Engineer: The target is a polymerase beta nucleotidyltransferase domain-containing protein from Pilibacter termitis, possibly just one domain of it: MVYTIEEIKEKVRPIAEKYEVPKIYIFGSYAKGQADSESDVDILYQKKGSKVIGFVKYEFQEELEKTLGLETDIITLESLNHEKNREHLPLFIGRVEHDKVLIYEK

The starting nanobody is: QVQLQESGGGLVQAGGSLRLSCAVSGSIRRIYISDWYRQAPGKQRELVASLILRNYPNYADSVKGRFTITRDNAKNTVYLQMNSLKPEDTAVYYCHAFVDLGNPYGSEDFYWGQGTQVTVSS

Predicted starting complex, target first:
């Protein structure tokens, strides 16, 4: 089963509202239109201004996985922009910035 | 607490293969970044391969097409399959990982293994 981006938006929206997440993007194979039945969903979200703090991030991730029925990887805009990670992972960060697709904005 | 233990190193003839394993133990929730570094005698430690999240591998030019990094998240184990080995691949190989600890604070940090020797004879 392969979701359309619009199906992902519809499934993610109530969770984004519940956790008050300001912005959510996807990246990876779904964002590039290259997903297959084995693809997971890669999520990039804005932590600042959200309820996704500390331990709550694990509940957020689990709820996304349950709703989508797929494994998800979650990363934050703040983590992506952190100097240590930008220095360590410049090619990865550049790829995410190029490929990301906004799926929710409050 | 979190420990990284490499295994699978050894002596191999040029053209041969080895598979390195790095077992990540302790109280962890997930491994987000898995790296293999190596350090040859008289050289600085260099990044060989990195696996970011589930599906984003990256390789040093000197090993592209010969080495493959993978991870088994159920076993919290990182692998480096090394094929077509050359004498210049001789080094101590170190596992390095960015780990989500799964504690109430949401802590994440980098950890190093102790290293495993790979020697490729000509």
């Amino acid at each position: 089963m392969v979701y359309t981006i619009e199906e992902i938006k519809e499934k993610v929206r109530p969770i984004a509202e519940k956790y008050e997440v300001p912005k959510i993007y996807i990246f990876g194979s779904y964002a590039k239109g290259q997903a297959d039945s084995e693809s997971d969903v890669d999520i990039l979200y804005q932590k600042k201004g959200s309820k996704v703090i500390g331990f709550v991030k694990y509940e957020f991730q689990e709820e996304l996985e349950k709703t989508l029925g797929l494994e998800t990887d979650i990363i934050t805009l703040e983590s992506l922009n952190h100097e240590k990670n930008r220095e360590h992972l410049p090619l990865f960060i550049g790829r995410v910035e190029h490929d990301k697709v906004l799926i929710y904005e409050k | 607490q979190v420990q990284l233990q490499e295994s699978g190193g050894g002596l191999v003839q040029a053209g041969g293969s080895l598979r390195l394993s790095c077992a990540v133990s302790g109280s962890i929730r997930r491994i987000y970044i898995s790296d293999w570094y190596r350090q040859a005698p008289g050289k600085q430690r260099e990044l060989v391969a990195s696996l970011i999240l589930r599906n984003y591998p990256n390789y040093a030019d000197s090993v592209k097409g010969r080495f493959t990094i993978t991870r088994d998240n159920a076993k919290n184990t990182v692998y480096l399959q090394m094929n077509s080995l050359k004498p210049e691949d001789t080094a101590v190989y170190y596992c390095h990982a960015f780990v989500d600890l799964g504690n109430p604070y949401g802590s994440e940090d980098f950890y190093w293994g102790q290293g495993t020797q790979v020697t490729v004879s000509s």

What is the site like?

Analyst: The binder's CDR2 meets the target's hydrophobic Phe27 and Phe92 and its acidic Asp40, Asp42, Glu71 and Asp73. CDR1 and CDR3 reach the target's helical Lys57, Tyr58 and His88. Numbering is sequential along each chain. Every structure and binding effect here is computed, not measured.

Engineer: The first trial swaps the binder's Ile52 to Leu. What happens?

Analyst: The predicted effect is positive, so this becomes the parent, the best design so far. In CDR2, Ile52 packs against the target's Leu89 and Phe92; leucine keeps Phe92 and trades Leu89 for Leu80. The binder's Ile33 gains Phe92, while its Tyr56 gains the target's Gly28 and Arg95 but loses a hydrogen bond to Asp42. Branching farther from the backbone probably suits this hydrophobic patch.

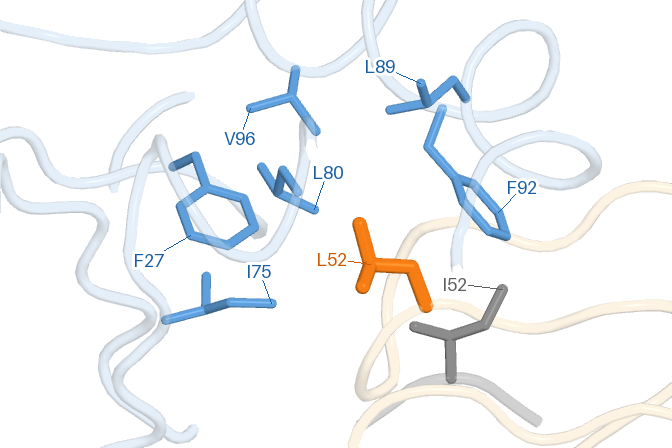
Ile52 to Leu near the target's Leu80, Leu89 and Phe92, with the old side chain gray, the new one orange and target residues blue. Throughout, dashed lines are the polar contacts of just the one model drawn; the discussion ignores those that don't recur across predictions.

Engineer: What about Tyr56 to His, also in CDR2?

Analyst: Strongly negative, with no reliable pose predicted. Tyrosine lies against the target's Phe27, Gly28, Phe92, Arg95, Val96 and Asp99, and hydrogen bonds to Asp99 and the Gly28 backbone. The smaller, more polar histidine probably cannot span all these partners.

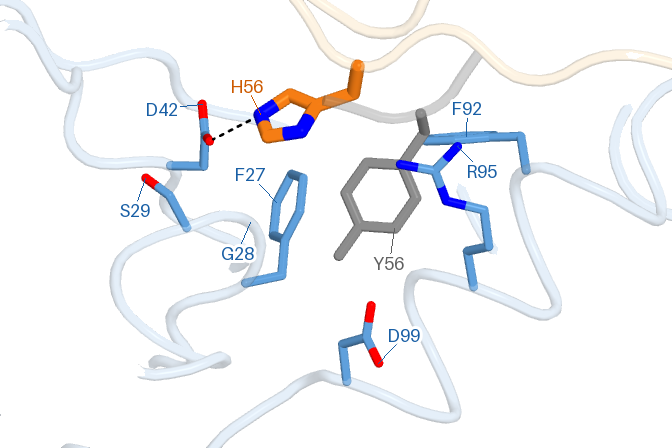
Tyr56 to His among the target's Phe27, Gly28, Phe92, Arg95 and Asp99.

Engineer: And Leu53 to Tyr in that loop?

Analyst: The predicted effect is negative. Leucine nestles against the target's Phe27, Asp42 and Asp73. Tyrosine adds a hydrogen bond to the target's Ile74 backbone but gives up Asp42, and the binder's Ile33 loses Phe92. The new bond apparently does not repay the disturbed packing.

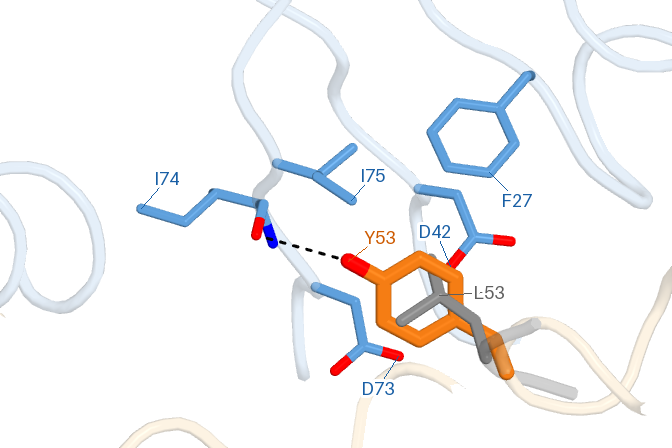
Leu53 to Tyr beside the target's Phe27, Asp42, Asp73 and Ile74.

Engineer: How does Leu53 to Arg compare?

Analyst: Its predicted effect is sharply negative, and no convincing pose emerges. The target's nearby aspartates might seem to invite a positive charge, but leucine also covers Phe27. Together with tyrosine, this suggests that compact hydrophobic shape matters more here.

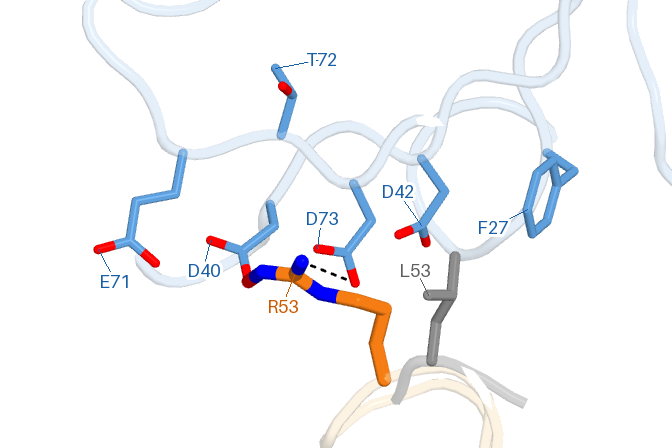
Leu53 to Arg near the target's Phe27, Asp42, Glu71 and Asp73.

Engineer: In CDR1, what does Tyr32 to Met do?

Analyst: It has a large negative predicted effect, leaving the complex unresolved. Tyrosine only grazes the target's Lys57 and Ile74, which hardly explains that. Its ring may help shape the loop.

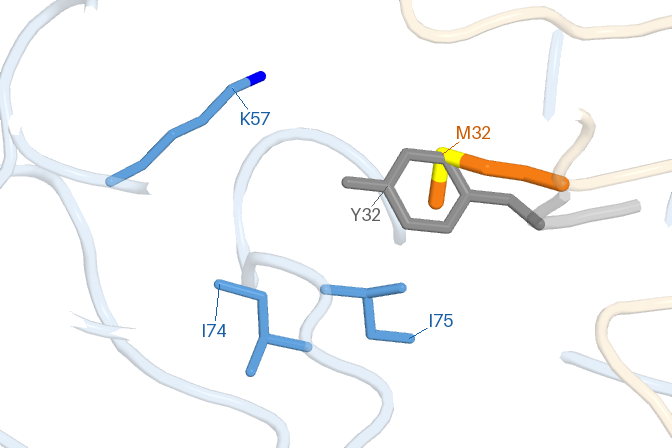
Tyr32 to Met near the target's Lys57, Ile74 and Ile75.

Engineer: Back in CDR2, Leu52 to Lys?

Analyst: The prediction is heavily negative, with no dependable pose. Lysine would bring a charge to where leucine meets the target's Leu80 and Phe92. Burying it among nonpolar groups is probably costly.

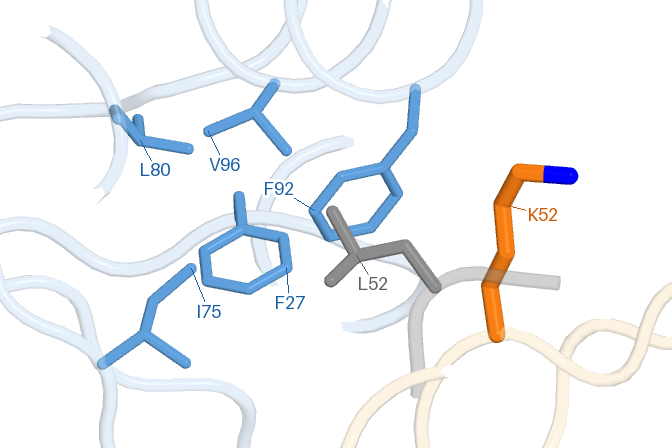
Leu52 to Lys beside the target's Phe27, Leu80 and Phe92.

Engineer: What comes of Ser107 to Asn in CDR3?

Analyst: A strongly negative predicted effect, and the binder cannot be placed with confidence. Serine has no lasting contact with the target, so the interface offers no explanation.

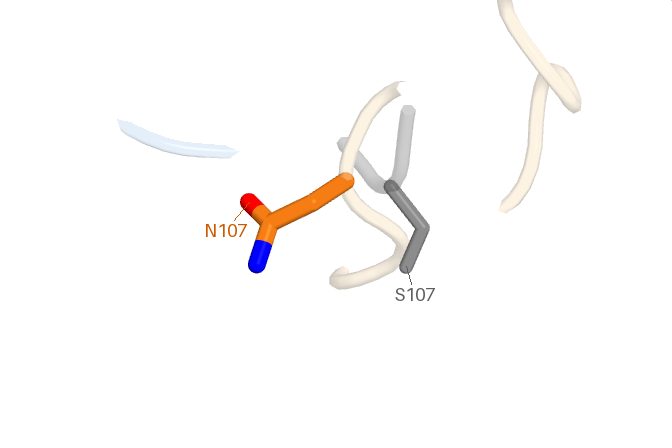
Ser107 to Asn, laid onto the parent's pose, with no target residue close enough to draw.

Engineer: And Pro104 to Leu, in the same loop?

Analyst: That swap is also predicted to be very negative, without a reliable pose. Proline merely brushes the target's Phe55. Its ring restricts the backbone, so leucine may leave CDR3 too flexible.

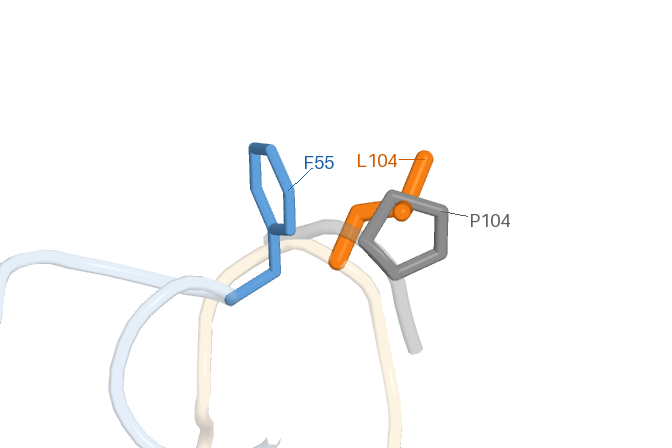
Pro104 to Leu next to the target's Phe55.

Engineer: How does Phe98 to Thr fare, near the start of CDR3?

Analyst: The predicted effect is steeply negative, and the pose becomes uncertain. Phenylalanine makes only glancing contact with the target's Asn85. Its bulk may support the binder's own loops, which a small polar residue could not do as well.

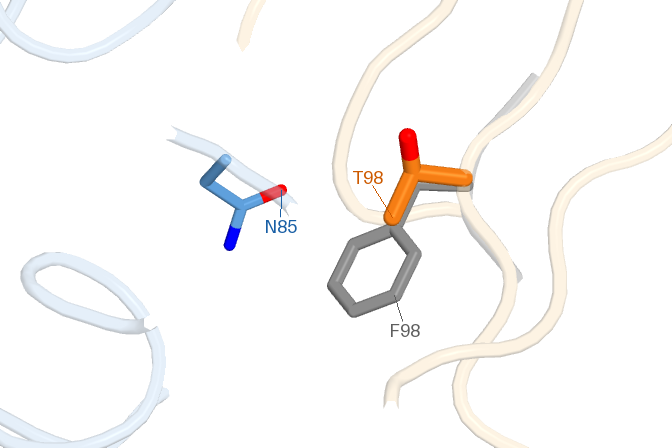
Phe98 to Thr, laid onto the parent's pose, near the target's Asn85.

Engineer: What about the binder's Asn58 to Arg, in CDR2?

Analyst: Strongly negative in the prediction, again with no trustworthy pose. Asparagine rests against the target's Leu91. Arginine may be too long for that spot, and it would bring a like charge near the target's Arg95.

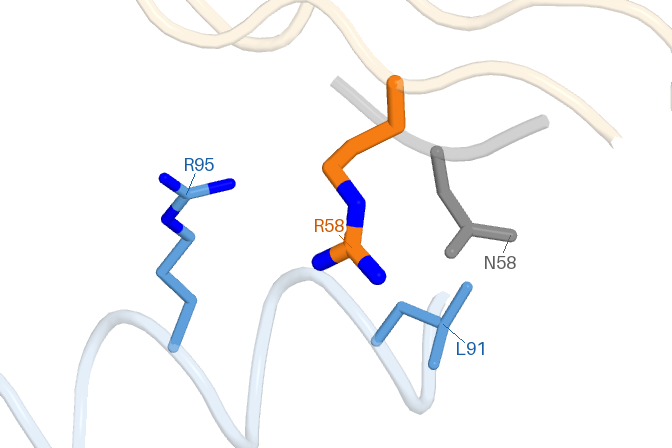
Asn58 to Arg near the target's Leu91 and Arg95.

Engineer: And Asn103 to Thr in CDR3?

Analyst: The predicted effect is positive, and this swap joins Leu52 in the parent. Asparagine only skims the target's Phe55 and Tyr58, whereas the threonine's backbone hydrogen bonds to Tyr58. The binder's Tyr32 and Phe98 gain packing with the target's Ser79 and His82, respectively, and its framework Arg71 forms a salt bridge with the target's Asp73. Meanwhile the binder's Asp100 loses the target's Tyr58, and its Tyr56 loses Phe92. The benefit may come from the whole interface resettling.

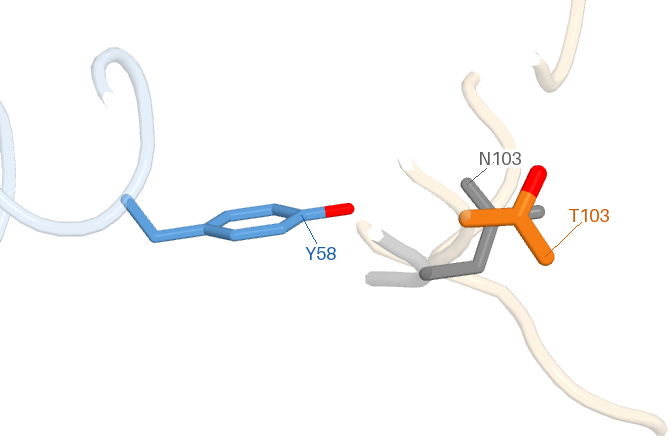
Asn103 to Thr beside the target's Tyr58.

Engineer: Farther along CDR3, what does Phe110 to His give?

Analyst: A large negative predicted effect. Phenylalanine lies against the target's Lys84 and His88. Histidine keeps Lys84 and hydrogen bonds to Asn85, but loses His88. The binder's Tyr32 and Glu108 also stop packing against the target's Ser79, and its Phe98 leaves His82. The nonpolar ring seems to hold this region together.

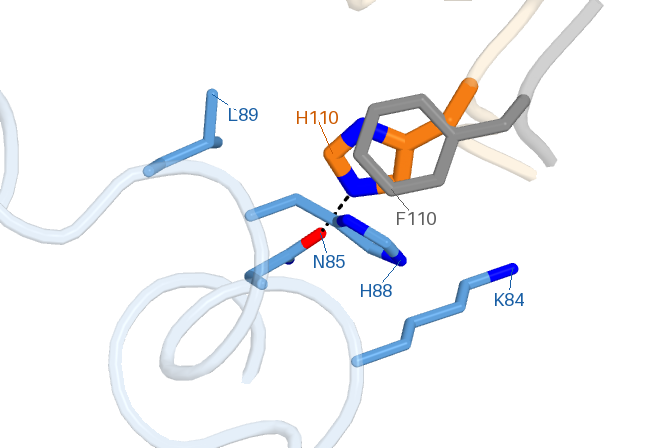
Phe110 to His among the target's Lys84, Asn85, His88 and Leu89.

Engineer: What about Leu52 to Arg?

Analyst: The predicted effect is severely negative, with no settled pose. As with lysine, a long charged chain replaces the leucine against the target's Leu80 and Phe92. Both results suggest that this patch needs a hydrophobic partner.

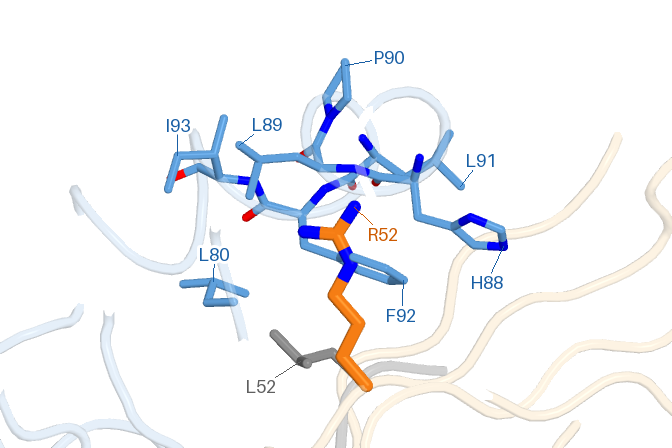
Leu52 to Arg, laid onto the parent's pose, near the target's Leu80, Leu89 and Phe92.

Engineer: And Gly102 to Arg in CDR3?

Analyst: It is predicted to be deeply negative, and no credible complex forms. Glycine's backbone hydrogen bonds to the target's Tyr58. Such a close approach may leave too little room for arginine.

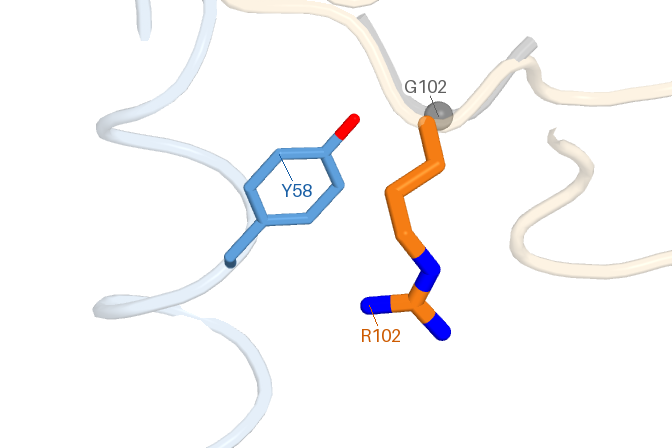
Gly102 to Arg next to the target's Tyr58.

Engineer: How about the binder's Asn55 to Tyr, in CDR2?

Analyst: Strongly negative, with the predicted pose no longer reliable. Asparagine tucks against the target's Gly28 and hydrogen bonds to Asp42. A bulky ring probably cannot reproduce that short polar link.

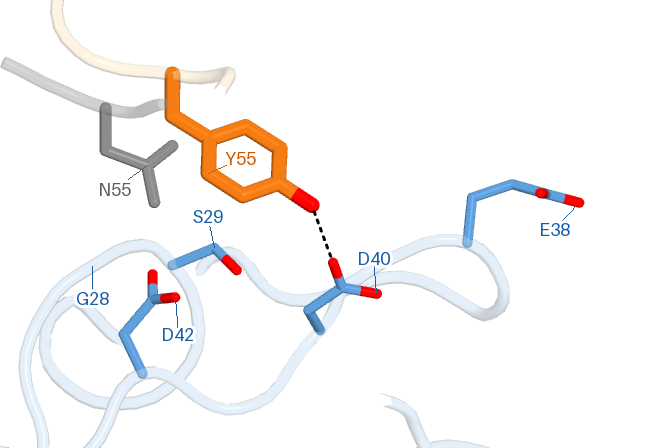
Asn55 to Tyr near the target's Gly28, Asp40 and Asp42.

Engineer: What happens with Phe98 to Ser?

Analyst: The predicted effect is again very negative, and the binder's placement is uncertain. In this parent, phenylalanine packs against the target's His82 and Asn85. Serine, like threonine, probably lacks the bulk to fill that space or support the loops.

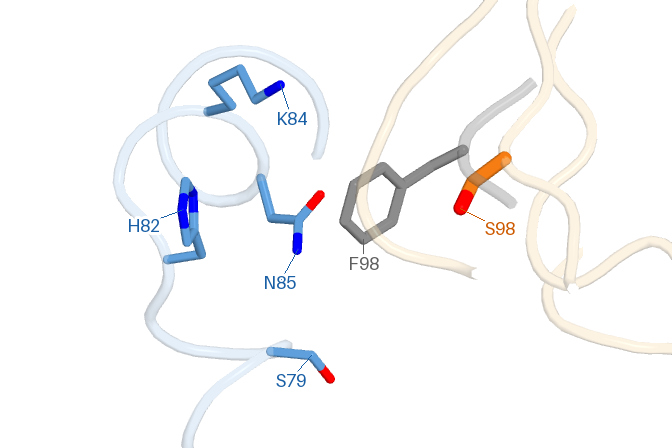
Phe98 to Ser near the target's His82 and Asn85.

Engineer: And Gly102 to Ala?

Analyst: This swap has a positive predicted effect and enters the parent. Alanine only lightly touches the target's Phe55 and Tyr58, and the backbone hydrogen bonds from binder positions 102 and 103 to Tyr58 disappear. The binder's Arg29 now packs against the target's Lys57, despite their like charges. These contacts do not explain the gain. A methyl group may steady the loop while fitting where arginine cannot.

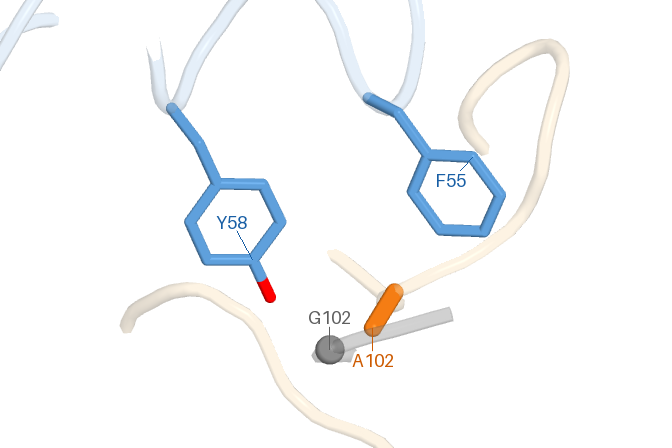
Gly102 to Ala beside the target's Phe55 and Tyr58.

Engineer: What does the binder's Asn58 to Gly do?

Analyst: Its predicted effect is strongly negative. Asparagine's packing against the target's Leu91 dwindles to faint contact with Leu91 and Arg95. The binder's Tyr37, Leu47 and Ser50 pick up the target's His88, Leu91 and Phe92, respectively, but its Arg29 loses the target's Lys57 and its hydrogen bond to Gln61. The binder seems to shift. Since arginine also fares poorly, a modest side chain may fit best.

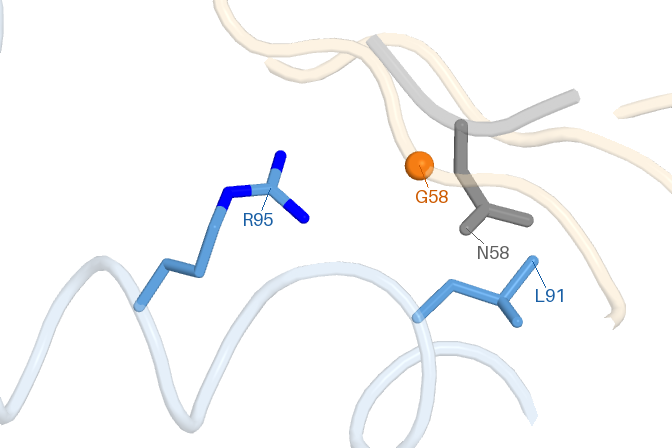
Asn58 to Gly near the target's Leu91 and Arg95.

Engineer: Which design is best overall?

Analyst: The one carrying Ile52 to Leu, Asn103 to Thr and Gly102 to Ala. Its predicted effect relative to the start is strongly positive, and its interface is confidently modelled: QVQLQESGGGLVQAGGSLRLSCAVSGSIRRIYISDWYRQAPGKQRELVASLLLRNYPNYADSVKGRFTITRDNAKNTVYLQMNSLKPEDTAVYYCHAFVDLATPYGSEDFYWGQGTQVTVSS

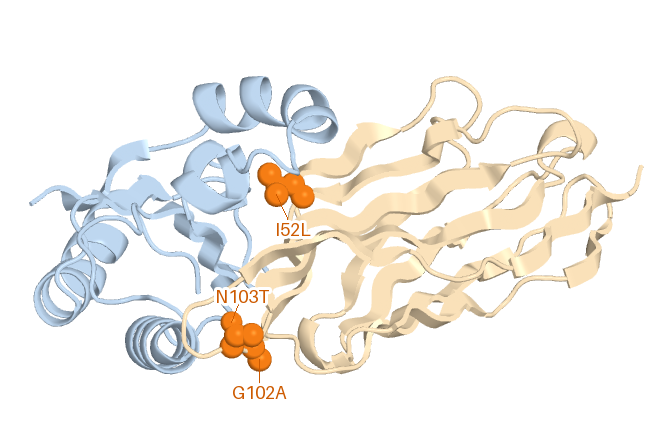
The final complex, with the target pale blue, the binder pale orange and side chains that differ from the start as orange spheres.

Engineer: So what does this target want from a binder?

Analyst: The predictions favor a closely fitted CDR2: Leu52 against the target's Leu80 and Phe92, Leu53 against Phe27, Asn55 bonding to Asp40 and Asp42, Tyr56 reaching from Gly28 to Asp99, and Asn58 on Leu91. They also favor keeping the binder's aromatic Tyr32, Phe98 and Phe110, with compact Ala102, Thr103, Pro104 and Ser107 in CDR3.

Modelled salt bridges link the binder's Arg54 to the target's Asp40 and Glu71, its Arg30 and Arg71 to Asp73, its Asp100 to Lys57, and its Asp109 to Lys84, though no trial swaps these residues.

The predictions argue against long, positively charged side chains at binder positions 52, 53, 58 and 102, tyrosine at 53 or 55, and trading packing for an extra hydrogen bond at 53 or 110. They also discourage treating a residue as free to change just because it makes little contact with the target.